A binder for this site on a gammaproteobacterial stationary phase growth adaptation protein faces a mixed chemical problem. It must cover the nonpolar side chains of a helix, meet the backbone of a neighbouring strand, and accommodate the acids and bases around both.

The target sequence is MIYWNDFVCDGITYPLKHLHPEIWEFTQAAKGDKPEKVYKIRIIYSLHCFTVKGGTKLPYSDNRETRSFCFTRYEDSKMLPEIIKTLEAGYVYHTGRQNFLRIDQGTAKEYEVFFTVTRTQGVDLQIYIQSAYLRTRGHTPKAGKIRFAIIAYNTLIGKKISPPRR

The starting binder, a nanobody, is QVQLVESGGGLVQAGGSLRLSCAASGLTVSTAILGWFRQAPGKEREFVAAIGRGGSTYYADSVKGRFTISRDNSKNTQYLQMNSLKPEDTAVYYCAAIAYIGPSSATLRFYWGQGTQVTVSS

Folding the sequences together gives this model.
Amino acid sequence: MIYWNDFVCDGITYPLKHLHPEIWEFTQAAKGDKPEKVYKIRIIYSLHCFTVKGGTKLPYSDNRETRSFCFTRYEDSKMLPEIIKTLEAGYVYHTGRQNFLRIDQGTAKEYEVFFTVTRTQGVDLQIYIQSAYLRTRGHTPKAGKIRFAIIAYNTLIGKKISPPRR
Amino acid sequence: QVQLVESGGGLVQAGGSLRLSCAASGLTVSTAILGWFRQAPGKEREFVAAIGRGGSTYYADSVKGRFTISRDNSKNTQYLQMNSLKPEDTAVYYCAAIAYIGPSSATLRFYWGQGTQVTVSS
């Protein structure tokens, strides 16, 4: 579990507690003859959710690497915990290796959230948010859609997720 | 066509209260993440509060204990109750909603209101 220290720059504190580990009770609603199923999911966030590669102006480190604190990513990350919880009723894009969500901001810009889902000790599943950033250049990966509930169930039972049709 | 329309802003003395409303059309607030952001002159837009689909609430540290976000699904409206207002709360307040663009989509969209001015005098 990773708890991020607040970032301090020029005497100003930028809190990071919104990116600390959280237990989310994901409820898969009853459907047809299938009963309701509740998962305890730990959500954890990578250093990449609020930093960028390179640079030494605003260093921020975990136990593996040093990156540069990014005010834009930091501010965009404030809604990230609630964005993840929309998975309860939603689909994700799945490339066969990664999951991601898109948030269209009503401009040419797109906020993209990349994550993995694994089994873990102490709870049913862990969601690791690998990155979350505003895409201004390049191309979004091509991927099909799959319901998050299918990802959660198959991961819990150790079944591999086949890439969905595009 | 999604629209978010704020109301309830204005001028208030420090220590006072205001309630902001944000009426939605073209989306259903009960299925969305709802929130408020603010932007003071010369500053970046900052997060104020959010309420998730399940009713969980989240607040910026600077407003916690003073502001309350809520929603009324029957009126398709969200609210920000602002108490114990300080001059530092002076800003344009924007309501926001995040919702899937369709029932079988993995794409969410961020919708914004036009903003309402809140001015807190000392």

Residues are numbered sequentially along each chain, without an antibody numbering scheme. All structures and binding outcomes here are computed from modelled interfaces; none is measured. Each step alters the reference, the best design so far, and is compared with it.

## Step 1: Ala106 to Pro

The binder's Ala106, in CDR3, rests against the target's Tyr91, Val92 and Tyr93. With Pro in place, predicted binding stays level. The ring keeps these contacts and reaches the target's Lys145, while its backbone hydrogen-bonds to Arg102. The loop apparently tolerates proline's rigidity, but the change is not kept.

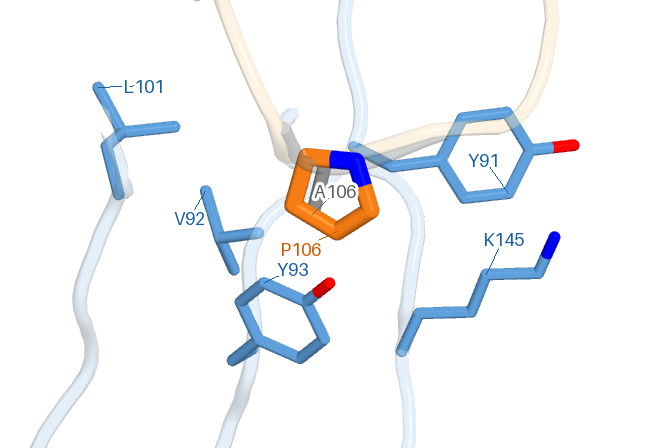
Ala106 to Pro beside the target's Tyr91, Val92 and Tyr93, with the old side chain gray, the new one orange and target residues blue. Dashes in these pictures mark polar contacts in a single prediction; only those that persist from model to model count as bonds in the text.

## Step 2: Leu108 to Phe

The binder's Leu108, in CDR3, touches the target's Thr86 and Ile103 and forms backbone hydrogen bonds with Arg102 and Asp104. All told, the Phe variant is predicted to bind more weakly. Phe retains these interactions and adds the target's Leu101, but the binder's Tyr100 and Ser104 lose their packing on Thr86 and Tyr91, respectively. The larger ring may displace its neighbours, and Leu stays.

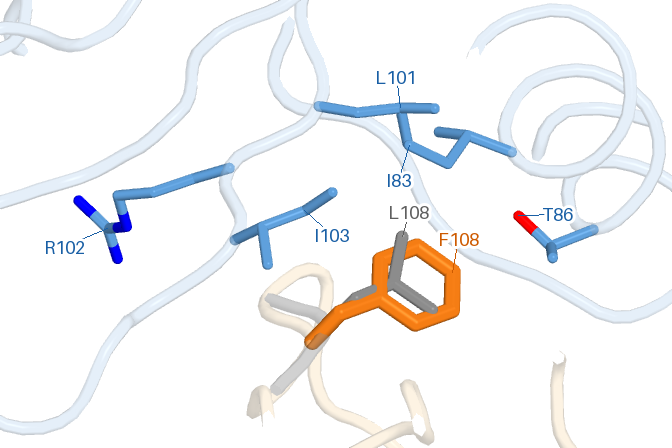
Leu108 to Phe among the target's Thr86, Leu101 and Ile103.

## Step 3: Ser104 to Asp

The binder's Ser104, in CDR3, lies against the target's Tyr91 and hydrogen-bonds through its backbone to Lys145. With Asp, the binder is expected to bind about as well. The backbone bond persists, and a hydrogen bond to Tyr91 replaces the packing, perhaps an even exchange. The reference stands.

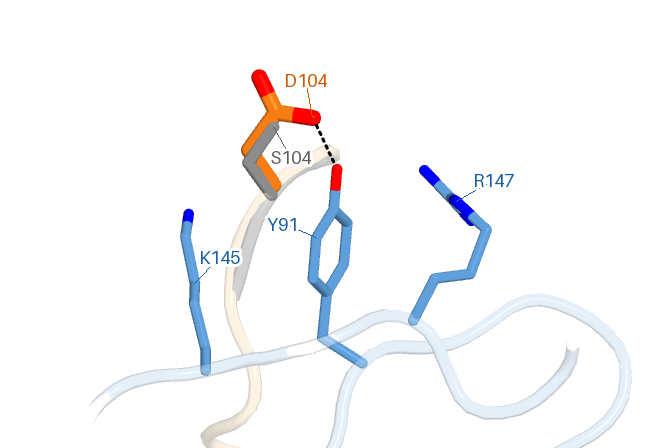
Ser104 to Asp near the target's Tyr91, Lys145 and Arg147.

## Step 4: Ser104 to Ala, Ser105 to Gln, Phe110 to Thr

In the binder's CDR3, Ser104 contacts the target's Tyr91 and Lys145, which Ser105 only grazes. The binder's Phe110 lies on the target's Ile103 and Gln105 and pairs its backbone with Asp104. Carrying all three changes, the binder is greatly impaired in predicted binding and is discarded. No reliable bound arrangement emerges. Losing nonpolar bulk at position 110 could matter, but the changes cannot be separated.

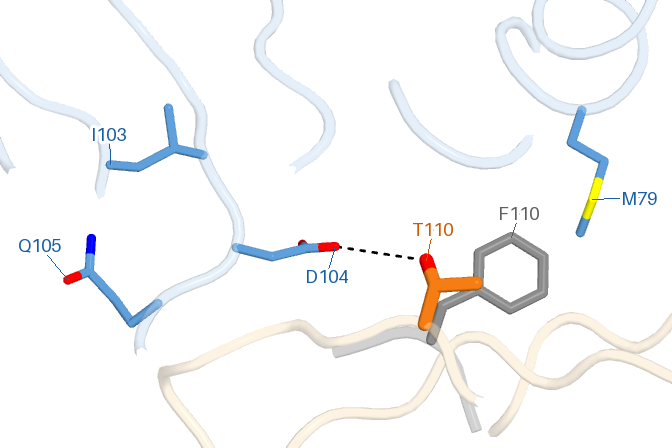
Phe110 to Thr with the target's Met79, Ile103, Asp104 and Gln105.

## Step 5: Ser104 to Gly

This change removes the binder side chain that touches the target's Tyr91. With Gly in place, computed binding holds steady. The packing disappears but the backbone bond to the target's Lys145 survives, suggesting that the side chain contributes little. Ser is retained.

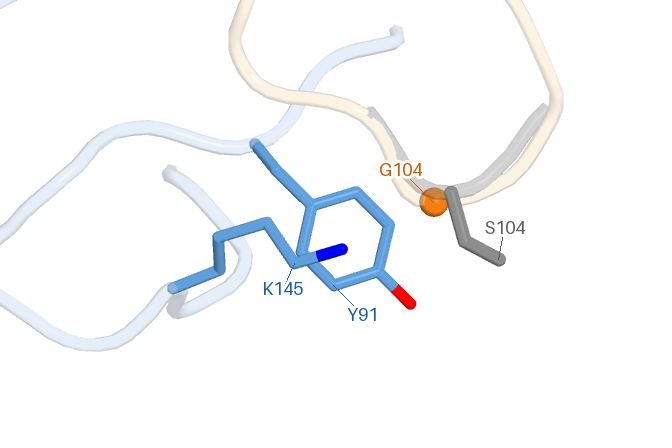
Ser104 to Gly beside the target's Tyr91 and Lys145.

## Step 6: Arg53 to Asn

The binder's Arg53, in CDR2, brushes the target's Lys85, Thr86, Glu88 and Ala89. Overall, the Asn variant is predicted to bind no differently. Asn only skims the target's Glu82, so one marginal contact seems to replace others, and Arg remains.

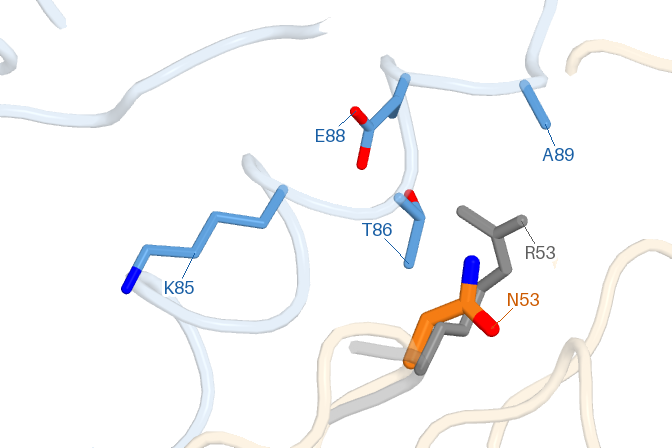
Arg53 to Asn near the target's Lys85, Thr86, Glu88 and Ala89.

## Step 7: Tyr100 to His, Ser105 to Phe, Thr107 to Glu

In the binder's CDR3, Tyr100 covers the target's Thr86 and Gly90 and hydrogen-bonds to the Thr86 backbone. Ser105 is peripheral, while Thr107 bonds to the target's Tyr93 and touches Arg102. With these changes, the binder is expected to bind much as before. His and Phe make only glancing contact, whereas Glu keeps the Tyr93 bond and forms a salt bridge with Arg102. Gains and losses may cancel, and none of the changes is kept.

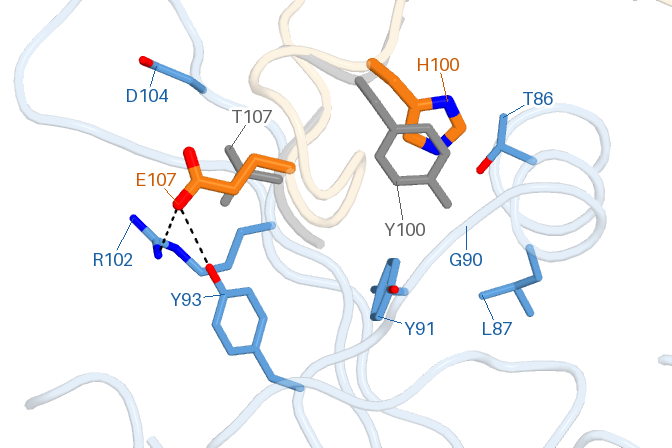
Tyr100 to His and Thr107 to Glu, with the target's Thr86, Gly90, Tyr93 and Arg102.

## Step 8: Gly54 to Lys

The binder's Gly54, in CDR2, has no lasting contact with the target. Carrying Lys, the binder improves on the reference in predicted binding. The long, positive side chain forms a salt bridge with the target's Glu88, probably helping because it adds an attraction without sacrificing another. This variant becomes the reference.

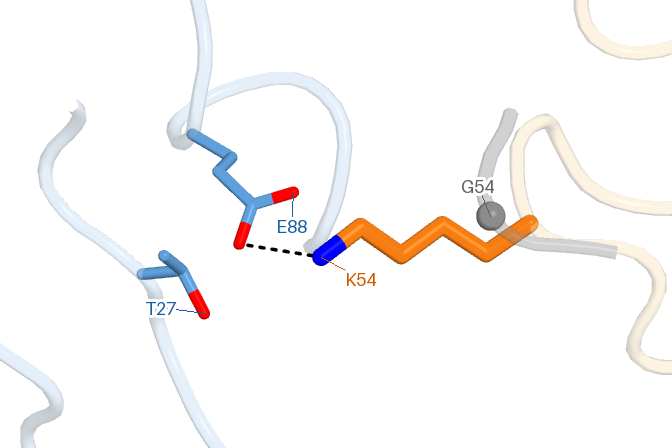
Gly54 to Lys with the target's Glu88 and Thr27.

## Step 9: Ser104 to Gly

In the new reference, the binder's Ser104 still contacts the target's Tyr91 and Lys145. With Gly in place, predicted binding is essentially level. Again only the backbone bond to Lys145 remains, and it seems to suffice. The change is not adopted.

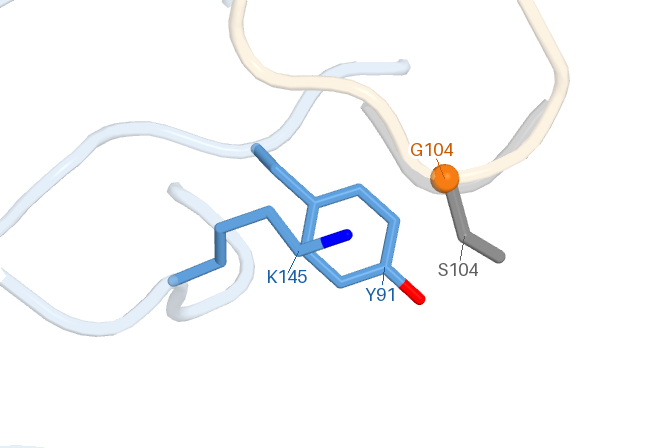
Ser104 to Gly near the target's Tyr91 and Lys145.

## Step 10: Ala106 to Thr

The binder's Ala106 sits along the target's Tyr91, Val92 and Tyr93. On balance, the Thr variant is predicted to bind about equally well. Thr keeps Tyr91 and hydrogen-bonds to the target's Lys145, but leaves Val92 and Tyr93. Elsewhere, the binder's Tyr100 loses contacts while its Arg45 pairs with the target's Asp76. The interface seems to shift without net benefit, so Ala stays.

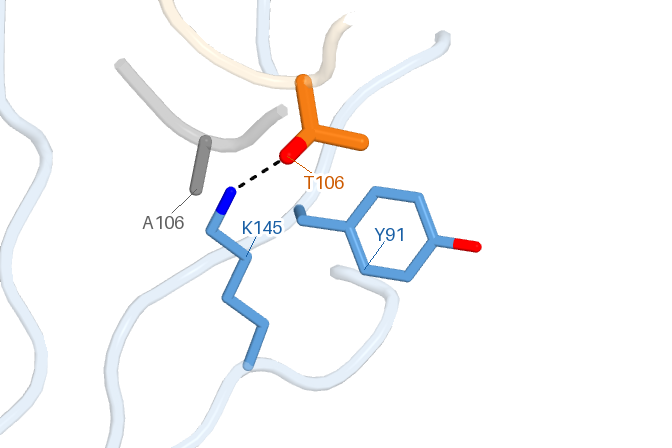
Ala106 to Thr near the target's Tyr91 and Lys145, with the old binder laid onto the new pose.

## Step 11: Arg109 to Gln

The binder's Arg109, in CDR3, leans on the target's Asp104 and forms a salt bridge with it. With Gln, binding is expected to be much the same. Gln still lies against Asp104 and hydrogen-bonds to its backbone, so the charge appears dispensable. The reference is unchanged.

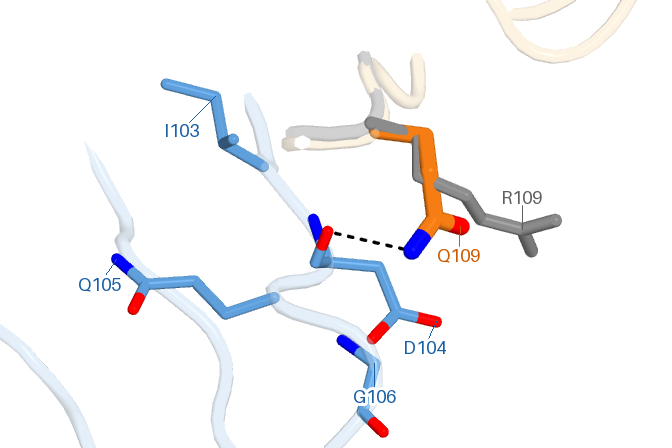
Arg109 to Gln beside the target's Ile103, Asp104 and Gln105.

## Step 12: Leu108 to Glu

The binder's Leu108 meets the target's Ile103, with backbone bonds to Arg102 and Asp104. Carrying Glu, the binder is severely impaired in predicted binding, and the change is dropped. Modelling finds no dependable pose. A likely reason is the cost of stripping water from a carboxylate to bury it against nonpolar surface.

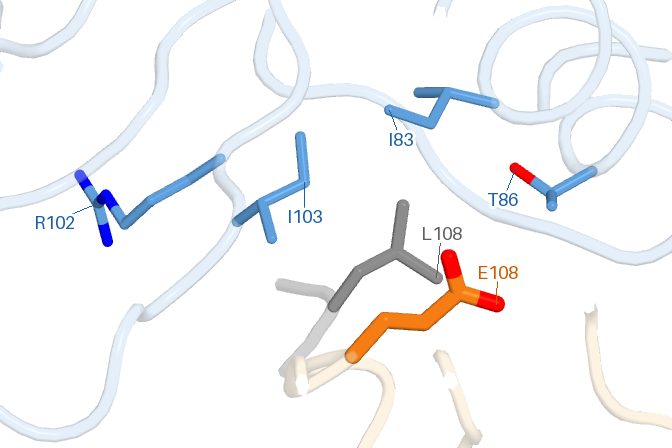
Leu108 to Glu near the target's Ile83, Thr86 and Ile103, with the variant laid onto the earlier design's pose.

## Step 13: Ile33 to Val, Tyr58 to Leu, Ala106 to Pro

The binder's Ile33, in CDR1, touches the target's Glu82, Ile83 and Thr86. Its Tyr58, in CDR2, hydrogen-bonds to Glu82 and Lys85, and its Ala106 lies along the target's Tyr91 to Tyr93. With all three changes in place, predicted binding rises, and they are carried forward.

Val retains only Glu82, Leu moves to the target's His18, and Pro adds Lys145. The binder's Ser56 now bonds to Glu82, and its Leu108 reaches the target's Leu101. Smaller side chains may let the surfaces settle together, but no single change can be credited, and Pro alone made little difference earlier.

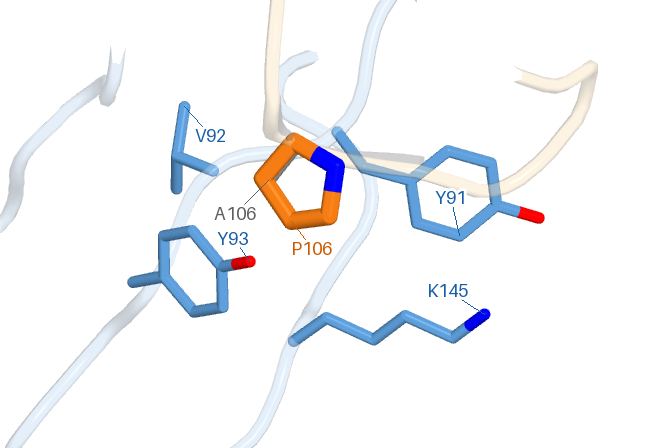
Ala106 to Pro against the target's Tyr91, Val92, Tyr93 and Lys145.

## Step 14: Leu108 to Tyr

The binder's Leu108 now nestles among the target's Thr86, Leu101 and Ile103. All told, the Tyr variant is predicted to bind more weakly. Tyr hydrogen-bonds to the Thr86 backbone, but gives up Leu101 and the backbone bond to the target's Arg102, while the binder's Tyr100 loses its bonds to Thr86. As with Phe, an aromatic ring seems to crowd this space. Leu is kept.

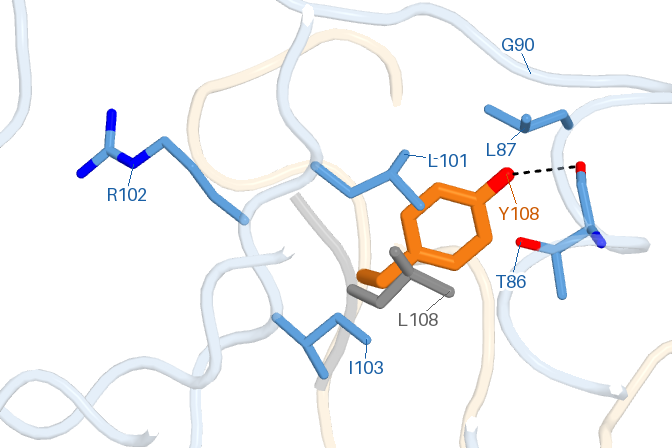
Leu108 to Tyr among the target's Thr86, Leu101, Arg102 and Ile103.

## Step 15: Phe110 to Leu

The binder's Phe110 contacts the target's Met79 and Ile103 and pairs its backbone with Asp104. With Leu, the binder is expected to bind better, and this becomes the reference. Leu preserves the backbone bond but trades Met79 and Ile103 for the target's Gln105, while the binder's Arg53 gains contact with Thr86. These contacts do not clearly explain the gain; a smaller, still nonpolar side chain may simply fit more easily.

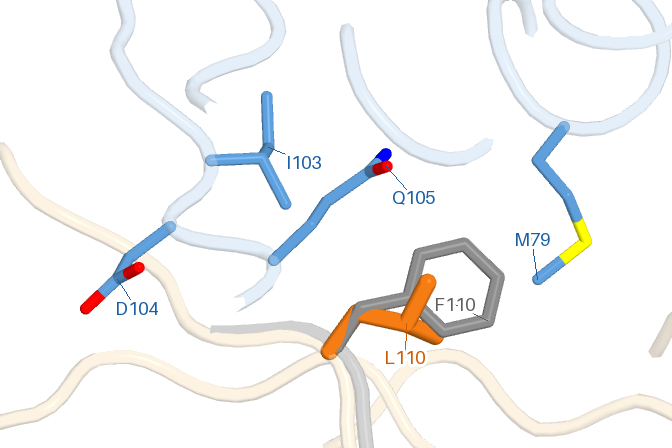
Phe110 to Leu beside the target's Met79, Ile103, Asp104 and Gln105.

## Step 16: Val33 to Ile, Ser105 to Asp, Thr107 to Ser

The binder's Val33 touches the target's Glu82, its Ser105 grazes Tyr91, and its Thr107 bonds to Tyr93. Carrying these changes, the binder falls below the reference in predicted binding, and they are set aside. Ile adds the target's Met79 and Ile83, Asp forms a salt bridge with Lys145, and Ser keeps the Tyr93 bond. However, the binder's Arg53 loses its salt bridge to the target's Glu88, and its Tyr100 loses contacts with Thr86. These losses may outweigh the gains, though no one change can be blamed.

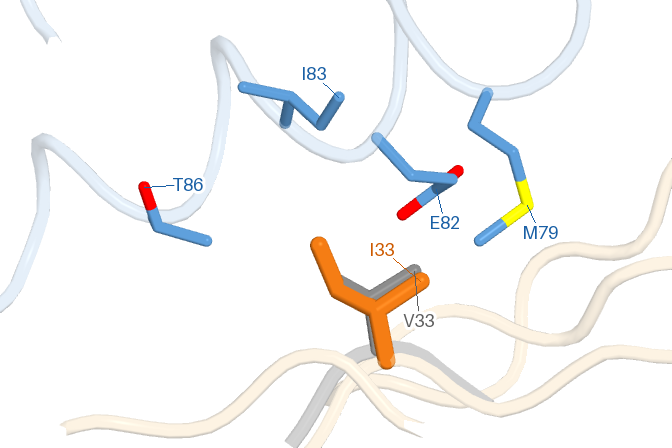
Val33 to Ile against the target's Met79, Glu82, Ile83 and Thr86.

## What the target asks of a binder

The best design comes from step 15 and combines Ile33 to Val, Gly54 to Lys, Tyr58 to Leu, Ala106 to Pro and Phe110 to Leu. It is predicted to bind far better than the start, with a confidently modelled interface.

Its sequence is QVQLVESGGGLVQAGGSLRLSCAASGLTVSTAVLGWFRQAPGKEREFVAAIGRKGSTLYADSVKGRFTISRDNSKNTQYLQMNSLKPEDTAVYYCAAIAYIGPSSPTLRLYWGQGTQVTVSS

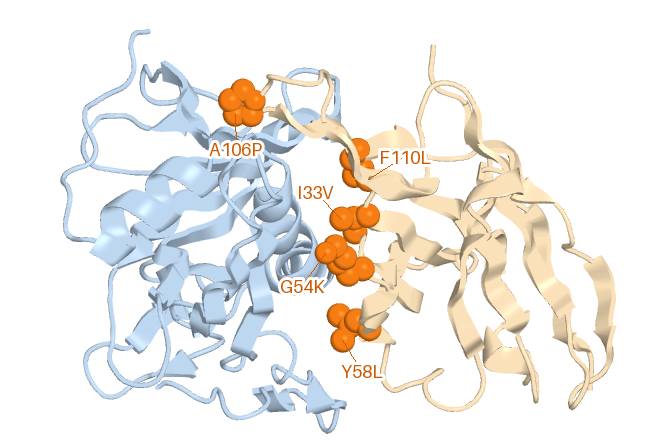
The final complex, with the target pale blue, the binder pale orange and side chains that differ from the start as orange spheres.

The predictions favor a nonpolar core with polar contacts around it. The binder's Phe37, Phe47, Ala50 and Ile98 cover the target's Met79, although these positions are untested. Along the target's strand, the binder's residues 108 and 110 form backbone hydrogen bonds, and Leu is preferred at both. At the rim, Lys at binder position 54 complements the target's Glu88, while Val33, Leu58 and Pro106 are supported only as a set. Binder positions 53, 104, 106 and 109 tolerate the single changes tried.

The predictions argue against aromatic rings at binder position 108, and most strongly against an acid there. They also give no reason to pursue extra contacts for their own sake, especially where these come at the expense of existing ones around the target's Thr86.